Client: The target is the bacterial iron-sulfur cluster insertion protein ErpA: MITLTDKAAVKVKQLLESENATELALRVAVRPGGCSGYSYEMFFDGEFAADDLVQTFGDVKVVVDPASLQLLEGANLDYNDGLQDAGFKITNPNASRSCGCGQSFS

The starting binder is a nanobody: EVQLVESGGGVVQPGRSLRLSCAASGFKISLDLMHWVRQAPGKGLEWIGNINSLGDTEYNPSLKSLVTISRDDSTNTLYLQMNSLRAEDTAIYYCARQSLFTGEFDYWGKGTLVTVSS

This is the structural model for those sequences.
């Protein structure tokens, strides 16, 4: 399972409403690549496979494919409003090392 | 569809002030991290500053005393106020959105040309 903080869930809902896309979910995936060997990918998606994990946080859905879930189990998604480090941040217990930007791990 | 359209550029005399606009559609600029960037002829991109969802701004230290970034949420428009313009401020000025997911600039306007000349 993945967790979303309240700040992250509120921000995702706001962004979906802002883009008139409230029927979509936030897809979180892990792809080969990036500075540490794996990278996170996050985007709004409306096409779900039957074996996707779909979780609901308030009015927001998060969707993860089974392969990505193996690398994301217990991960936490937060959101920061700060100037220098604004954006969504993942804390992943499965990562032994992460890039300084937080967009990749190994 | 996200679009950013800059306007307000033109030929202006040194020492004058100019305000550029960036009209946004397809998203609310009040929810995102917005930037102004410029490119002088034959030079690389130079970051001017940003404004976040809370209305806080940050500026390139070399430009801080000359520029002000603001936005109007009711018209979904980002502004760049430039004062005491100099010939070296001649550039194409772009507005851009920084992705909250990747940290990269995911959308750019086409730019508006400012020429500072007597």
């Amino acid at each position: 399972m993945i967790t979303l903080t309240d700040k992250a869930a509120v921000k995702v809902k706001q962004l979906l409403e802002s883009e008139n896309a409230t029927e979509l979910a936030l897809r979180v995936a892990v792809r080969p690549g990036g500075c540490s060997g794996y990278s996170y990918e996050m985007f709004f998606d409306g096409e779900f496979a039957a074996d996707d994990l779909v979780q609901t946080f308030g009015d927001v859905k998060v969707v993860v494919d089974p392969a990505s879930l193996q690398l994301l189990e217990g991960a936490n998604l937060d959101y920061n409003d700060g100037l220098q480090d604004a954006g969504f941040k993942i804390t992943n217990p499965n990562a032994s090392r992460s890039c300084g930007c937080g967009q990749s791990f190994s | 569809e996200v679009q950013l359209v800059e306007s307000g550029g033109g030929v202006v005399q040194p020492g004058r002030s100019l305000r550029l606009s960036c009209a946004a559609s397809g998203f609310k600029i009040s929810l995102d991290l917005m930037h102004w960037v410029r490119q002088a002829p034959g030079k690389g991109l130079e970051w001017i500053g940003n404004i976040n969802s809370l209305g806080d701004t940050e500026y390139n230290p070399s430009l801080k005393s000359l520029v002000t970034i603001s936005r109007d949420d009711s018209t979904n428009t980002l502004y760049l106020q430039m004062n005491s313009l100099r010939a070296e401020d001649t550039a194409i000025y772009y507005c851009a959105r920084q992705s909250l997911f990747t940290g990269e600039f995911d959308y750019w306007g086409k730019g508006t040309l400012v020429t500072v000349s007597s």

Where does it sit?

Consultant: Every structure and outcome here is a computed prediction, with nothing measured in a lab. Numbering runs sequentially along each chain, without an antibody scheme.

The binder's CDR1 loop lies against a target helix bearing K11, Q14, L15, S18 and E19. CDR2 meets a target loop around D81 and L83. In CDR3, L100 pairs its backbone with target F88, while F101 rests on a hydrophobic patch of target strand residues: L26, M42, F44 and F88. Each trial is compared with the baseline, the best design so far.

Client: Suppose D56N+F101E is present. Is the nanobody a poorer binder?

Consultant: Yes, a far poorer one is predicted. In the baseline, D56 in CDR2 touches target L83 and F101 covers the hydrophobic patch. The variant has no reliable placement. Burying a carboxylate in that patch is probably costly, though the two swaps are not separated.

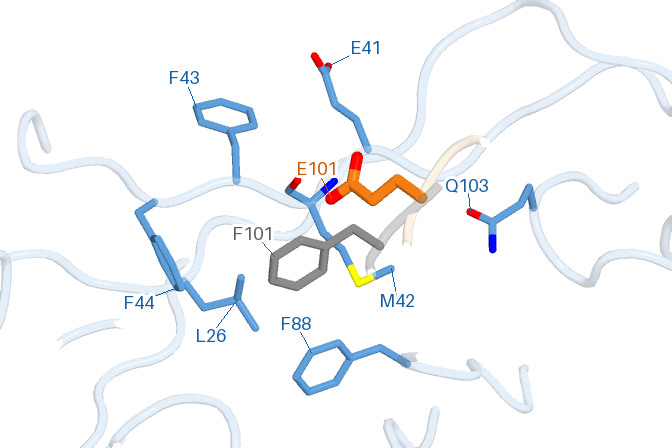
F101E laid onto the earlier pose near target L26, M42, F44 and F88, with the old side chain gray, the new one orange and target residues blue. These views use one predicted model apiece and draw its polar contacts as dashes; the discussion ignores those that don't recur across predictions.

Client: How would you characterise the effect of K28S+L100E on binding?

Consultant: Very unfavourable: predicted binding suffers badly. K28 in CDR1 ordinarily leans on target S18, and L100 nestles among target L15, Y79, G87 and F88. No dependable pose emerges, but a charge plausibly fits poorly in the leucine's largely nonpolar surroundings.

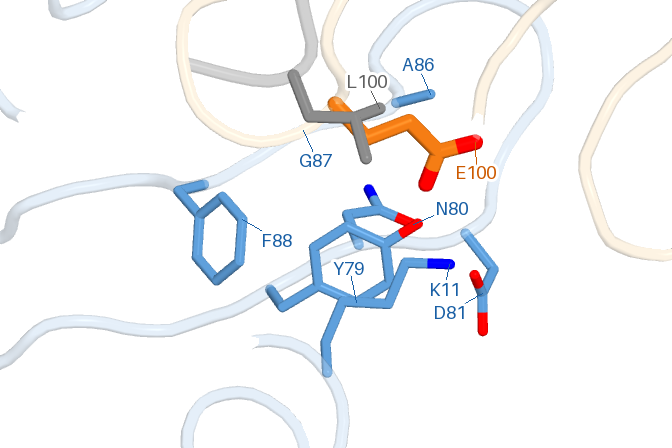
L100E laid onto the earlier pose near target Y79, G87 and F88.

Client: With L31F+N52R, would you call the binder stronger or weaker?

Consultant: Much weaker, by prediction. In the baseline, L31 touches target Q14 and hydrogen-bonds through its backbone to K11, while binder N52 bonds to the backbone of target D81 and touches L83. The new contacts are uncertain. Both replacements are larger, so crowding is one possibility.

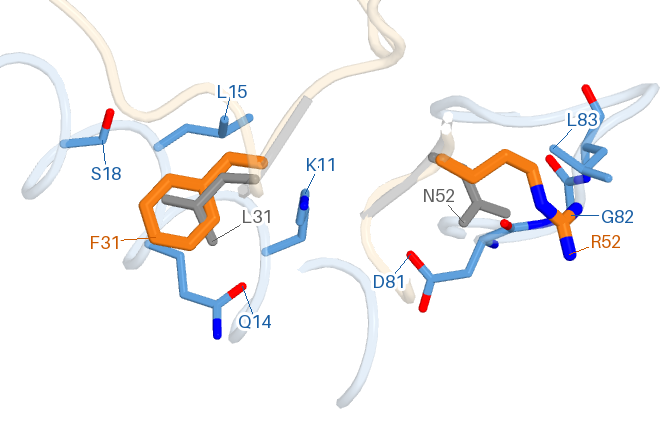
L31F+N52R laid onto the earlier pose near target K11, Q14, D81 and L83.

Client: Is D32Y+L33F harmful or helpful to the complex?

Consultant: Helpful in the model, and it becomes the baseline. These CDR1 residues previously only graze the target. Now Y32 rests on target L15, and F33 reaches target D81, G82 and A86. Binder L31 also gains target L15, although R97 loses its salt bridge to target E19 and L100 leaves target G87. Fuller packing may outweigh those losses, but neither swap can be credited alone.

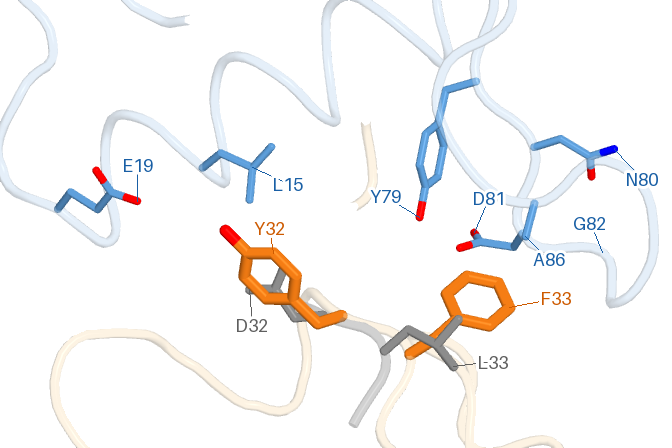
D32Y+L33F beside target L15, D81, G82 and A86.

Client: Suppose L31Y+F33L is added. Does it bind more poorly?

Consultant: Yes, poorer binding is expected. Y31 keeps the backbone bond to target K11 and the contact with Q14, but trades L15 for S18. Binder L33 only brushes the target loop. New contacts elsewhere, including hydrogen bonds from K28 to target S18 and Y32 to target E19, apparently do not compensate.

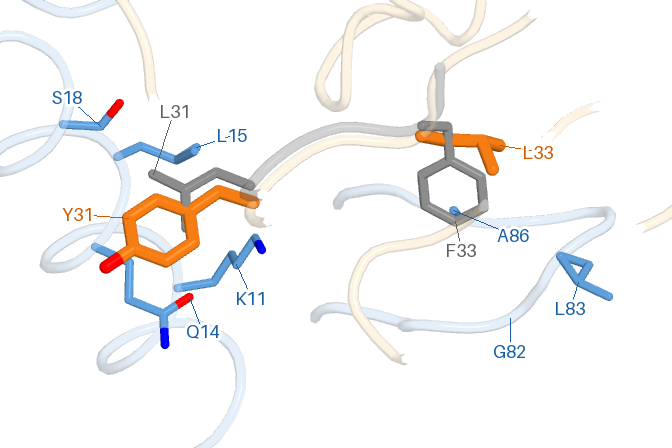
L31Y+F33L beside target K11, Q14, L15, S18 and A86.

Client: Characterise the effect of F33I+L100F.

Consultant: Strongly unfavourable for modelled binding. I33 keeps only target A86. F100 retains the leucine's contacts, including the backbone bond to target F88, and adds target K11. The contacts do not readily explain so large a drop, though the ring may fit the leucine's space awkwardly.

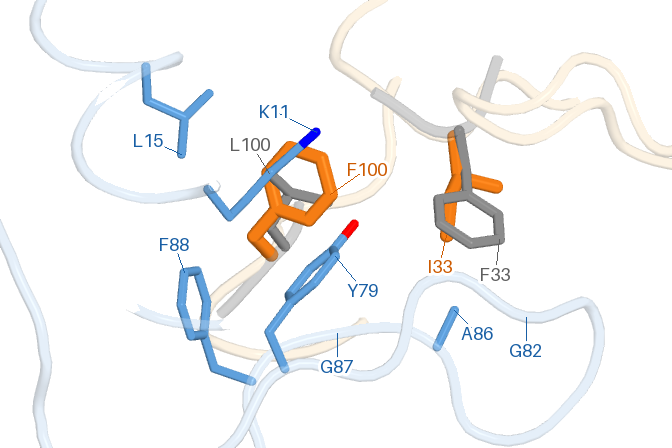
F33I+L100F beside target K11, L15, Y79, A86 and F88.

Client: If E58D+F101K is made, is the binder stronger or weaker?

Consultant: Far weaker, as computed. E58 in CDR2 starts against target L83 and F101 on the hydrophobic patch, and the variant cannot be placed with confidence. Both charges at binder position 101 have now accompanied large losses, suggesting that the patch needs a nonpolar partner.

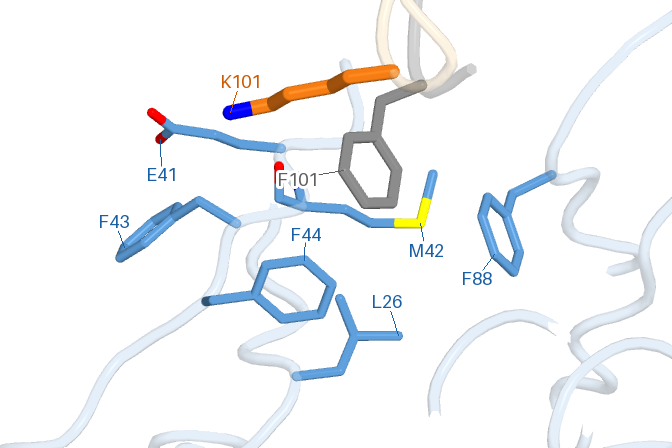
F101K laid onto the earlier pose near target L26, M42, F44 and F88.

Client: Does L31K+E58L harm or help the complex?

Consultant: It is predicted to harm it severely. Baseline L31 lies against target Q14 and L15, and E58 against target L83. Without a trustworthy new pose, the cause is conjecture, but lysine at 31 would bring a positive charge near target K11.

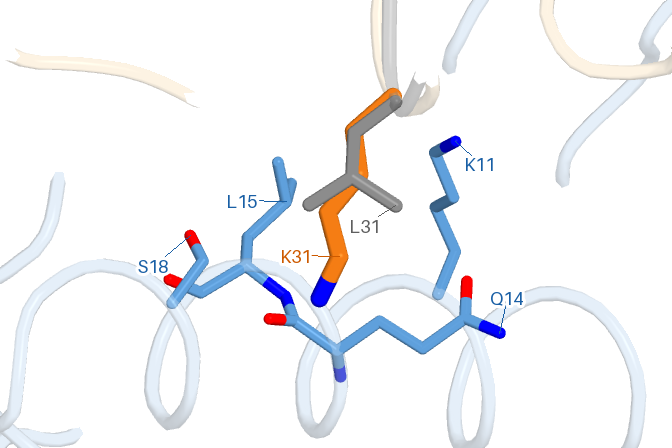
L31K laid onto the earlier pose near target K11, Q14 and L15.

Client: Suppose the design carries N50I+E58D. Is it a poorer binder?

Consultant: No, a better one is predicted, and both swaps join the baseline. In CDR2, I50 settles against target L83, which the asparagine only skims, while the shorter D58 draws back from it. Binder F33 loses target G82. An exposed leucine plausibly prefers isoleucine to glutamate as a neighbour, though the gain belongs to the pair.

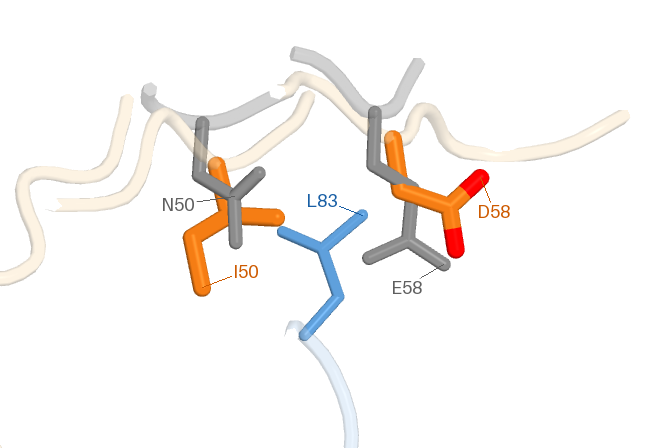
N50I+E58D beside target L83.

Client: What is the effect of F101Y+T102Y on binding?

Consultant: Unfavourable: computed binding falls sharply. In this baseline, F101 touches target L26, M42 and F88, and its backbone bonds to target Q103. Y101 gives up L26 and that bond while gaining target Y40 and I90. Binder Y102 bonds to and rests on Q103, which the threonine hardly reaches. The hydroxyl at 101 may be unwelcome in the patch, but the bulk at 102 could also matter.

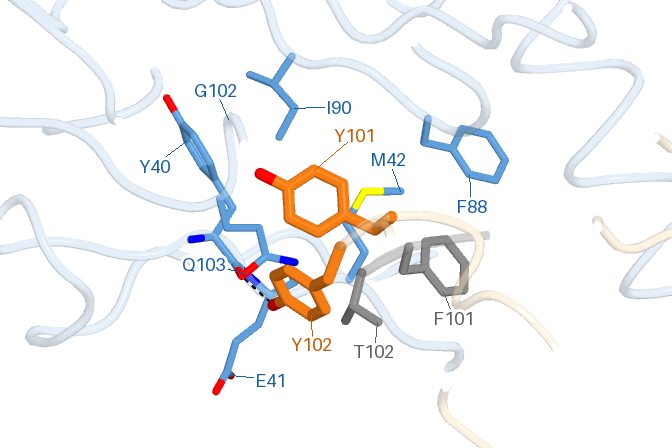
F101Y+T102Y beside target Y40, M42, F88, I90 and Q103.

Client: Would you call a D56F+F101L variant stronger or weaker?

Consultant: Much weaker, according to the model. The swaps replace D56, against target L83, and the ring covering target L26, M42 and F88. No convincing arrangement results. Leucine is hydrophobic too, so that property alone may be insufficient at 101, although D56F clouds the inference.

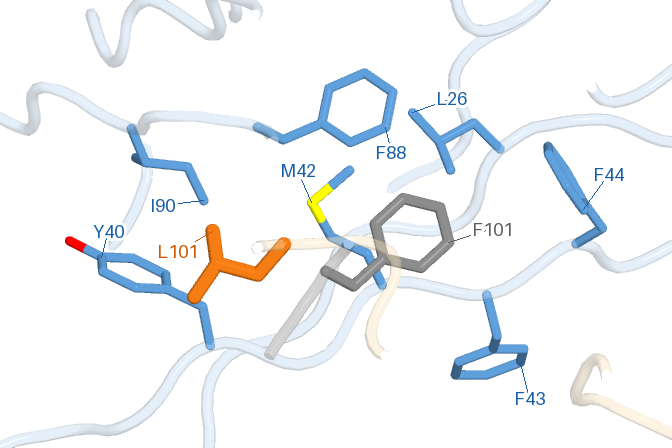
F101L beside target L26, M42, F44 and F88.

Client: Is K28F+F101L harmful or helpful?

Consultant: Very harmful to predicted binding. F28 touches target S18 just as the lysine does. L101 keeps target M42 and the backbone bond to Q103, but loses L26 and F88. With F101L shared by two large losses, leucine seems too small to span the patch.

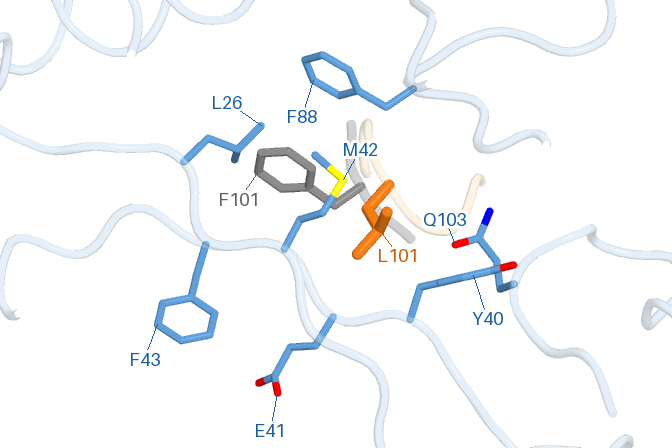
F101L beside target L26, M42, F88 and Q103.

Client: Suppose K28T+F33A is present. Is binding poorer?

Consultant: No, it is predicted to be about as good, and the baseline stays. T28 scarcely reaches target S18. A33 gives up target D81 and A86, while binder L100 regains target G87. The ring at 33 therefore looks dispensable here, even though it arrived in a successful pair.

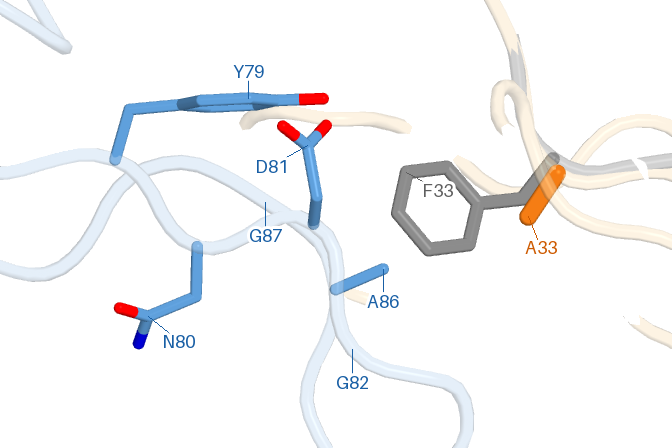
F33A beside target Y79, D81, A86 and G87.

Client: How would you characterise L54S+F101W?

Consultant: Neutral: modelled binding is essentially unaltered, and neither swap is kept. In CDR2, S54 hydrogen-bonds to target D81 where leucine simply rests against it. W101 loses the bond to target Q103 but still covers L26, M42 and F88. Binder F33 gains target Y79, and L100 gains target K11. A large, mostly nonpolar ring appears to satisfy the patch.

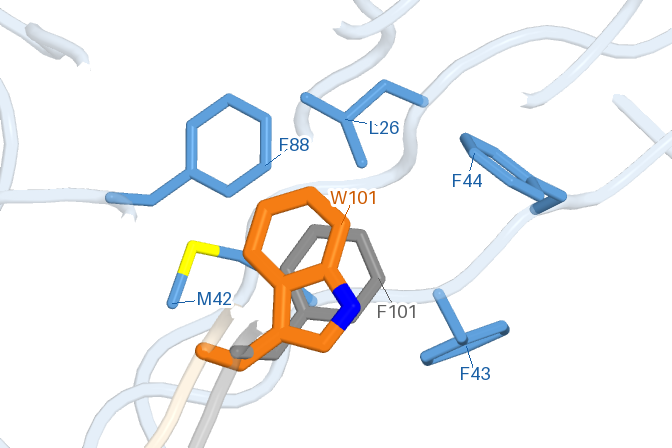
F101W beside target L26, M42 and F88.

Client: If N52W+L54K is made, is the result stronger or weaker?

Consultant: Weaker, by prediction. W52 touches target G82 but loses the asparagine's bond to the D81 backbone and its contact with L83. K54 hardly meets target D81 despite the opposite charge. Binder S53 switches its bond from target D81 to K11, and binder I50 and D56 both leave L83. CDR2 seems to be pushed out of position.

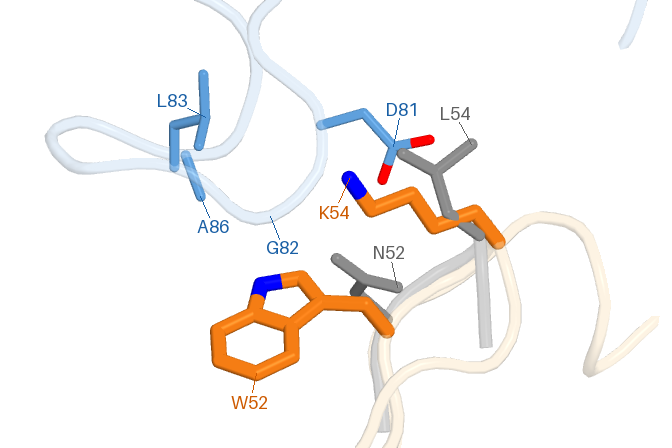
N52W+L54K beside target D81, G82 and L83.

Client: Is L54D+S99N harmful or helpful to the complex?

Consultant: Helpful, as computed, and both swaps enter the baseline. The contacts do not explain it well. D54 replaces leucine's contact with target D81 by a nearby like charge, which would normally repel, and position 99 in CDR3 has no lasting target contact before or after. Binder F33 gains target Y79, but that also happens in a neutral trial.

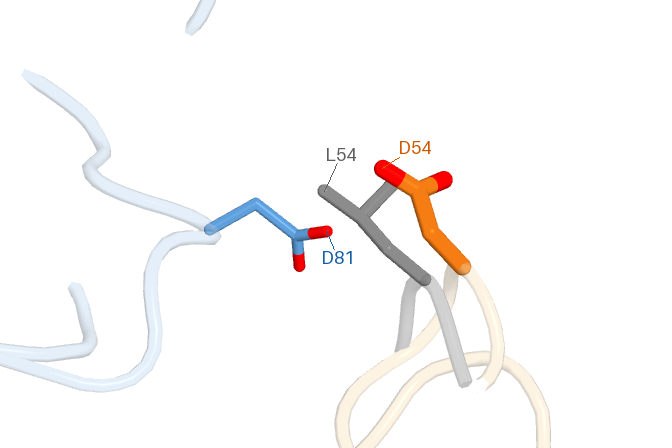
L54D beside target D81.

Client: Suppose S53N+T102Q is introduced. Does the binder become poorer?

Consultant: Yes, far poorer in the prediction. S53 hydrogen-bonds to target D81, whereas N53 bonds to target Y79. In this baseline T102 makes the backbone bond to target Q103, and Q102 only grazes Y40 and Q103. The short hydroxyl side chains may suit the local spacing better, and either change could be responsible.

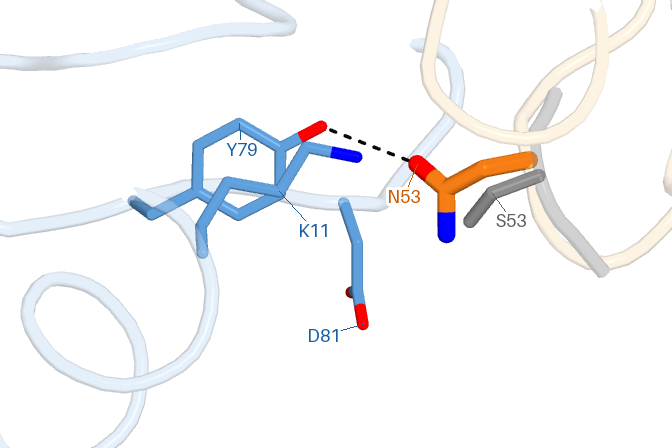
S53N beside target K11, Y79 and D81.

Client: Characterise the effect of I50D+L100V on binding.

Consultant: Unfavourable, with a large predicted loss. D50 largely lets go of target L83. V100 keeps its packing and backbone bond with target F88 but no longer reaches L15. Binder F33 trades target Y79 for G82 and L83, and F101 adds target F43. Losing nonpolar contact at both swapped positions is a likely cause.

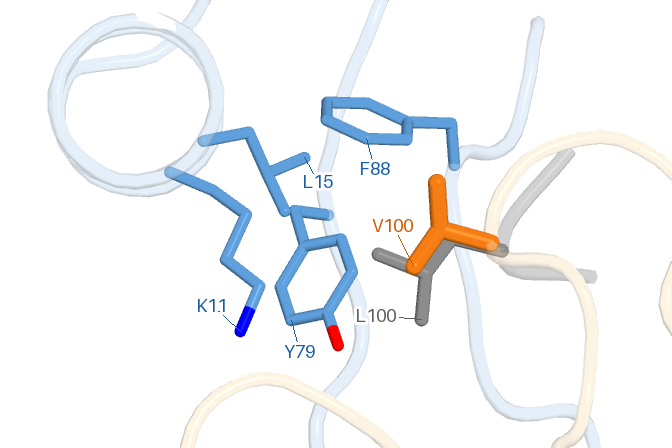
L100V beside target K11, L15, Y79 and F88.

Client: With K28L+F33L, is the binder stronger or weaker?

Consultant: Neither: predicted binding is comparable, so the baseline holds. L28 still touches target S18, while L33 keeps target A86 but loses Y79 and D81. Binder N52 gains a bond to the backbone of target G82, and the F101 backbone gains one to target Q103. Positions 28 and 33 again look tolerant.

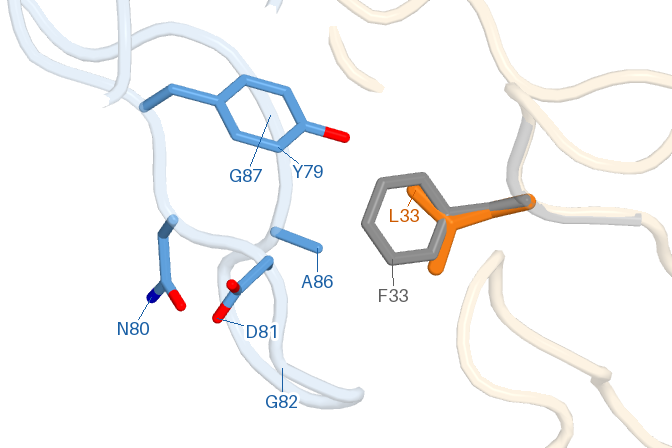
F33L beside target Y79, D81 and A86.

Client: Which design is best overall?

Consultant: The one carrying D32Y+L33F+N50I+L54D+E58D+S99N. It is predicted to bind far better than the start, with a confidently modelled interface.

Its sequence is: EVQLVESGGGVVQPGRSLRLSCAASGFKISLYFMHWVRQAPGKGLEWIGIINSDGDTDYNPSLKSLVTISRDDSTNTLYLQMNSLRAEDTAIYYCARQNLFTGEFDYWGKGTLVTVSS

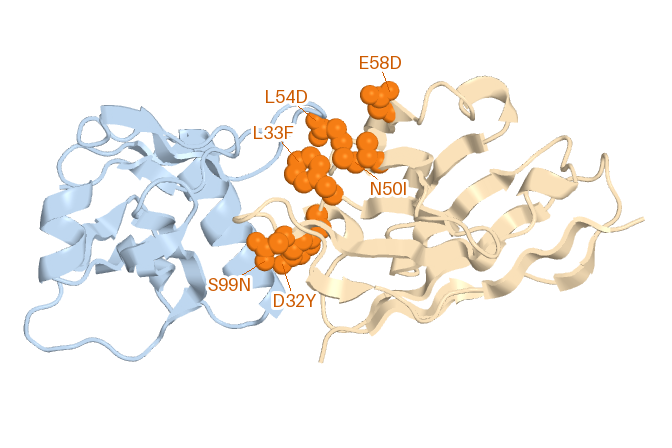
The whole final complex, with the target pale blue, the binder pale orange and side chains that differ from the start as orange spheres.

Client: What does this target want from a binder?

Consultant: The predictions favour a closely fitted hydrophobic CDR3. That means leucine at 100, reaching target L15 and pairing with the F88 backbone, and phenylalanine or perhaps tryptophan at 101, covering target L26, M42 and F88. In CDR2, they favour small polar N52 and S53 bonding to target D81, with nonpolar I50 against target L83. In CDR1, they favour L31 and Y32 against the target helix, while 28 and 33 allow more variety. Aspartate at 54 is accommodated despite the neighbouring acid.

Because the swaps come in pairs, these single-position preferences are inferences. With that caution, the predictions argue against charge at binder positions 31, 50, 100 and 101, a larger or smaller side chain at 100, leucine or tyrosine at 101, and added bulk at 31, 52, 53 or 102.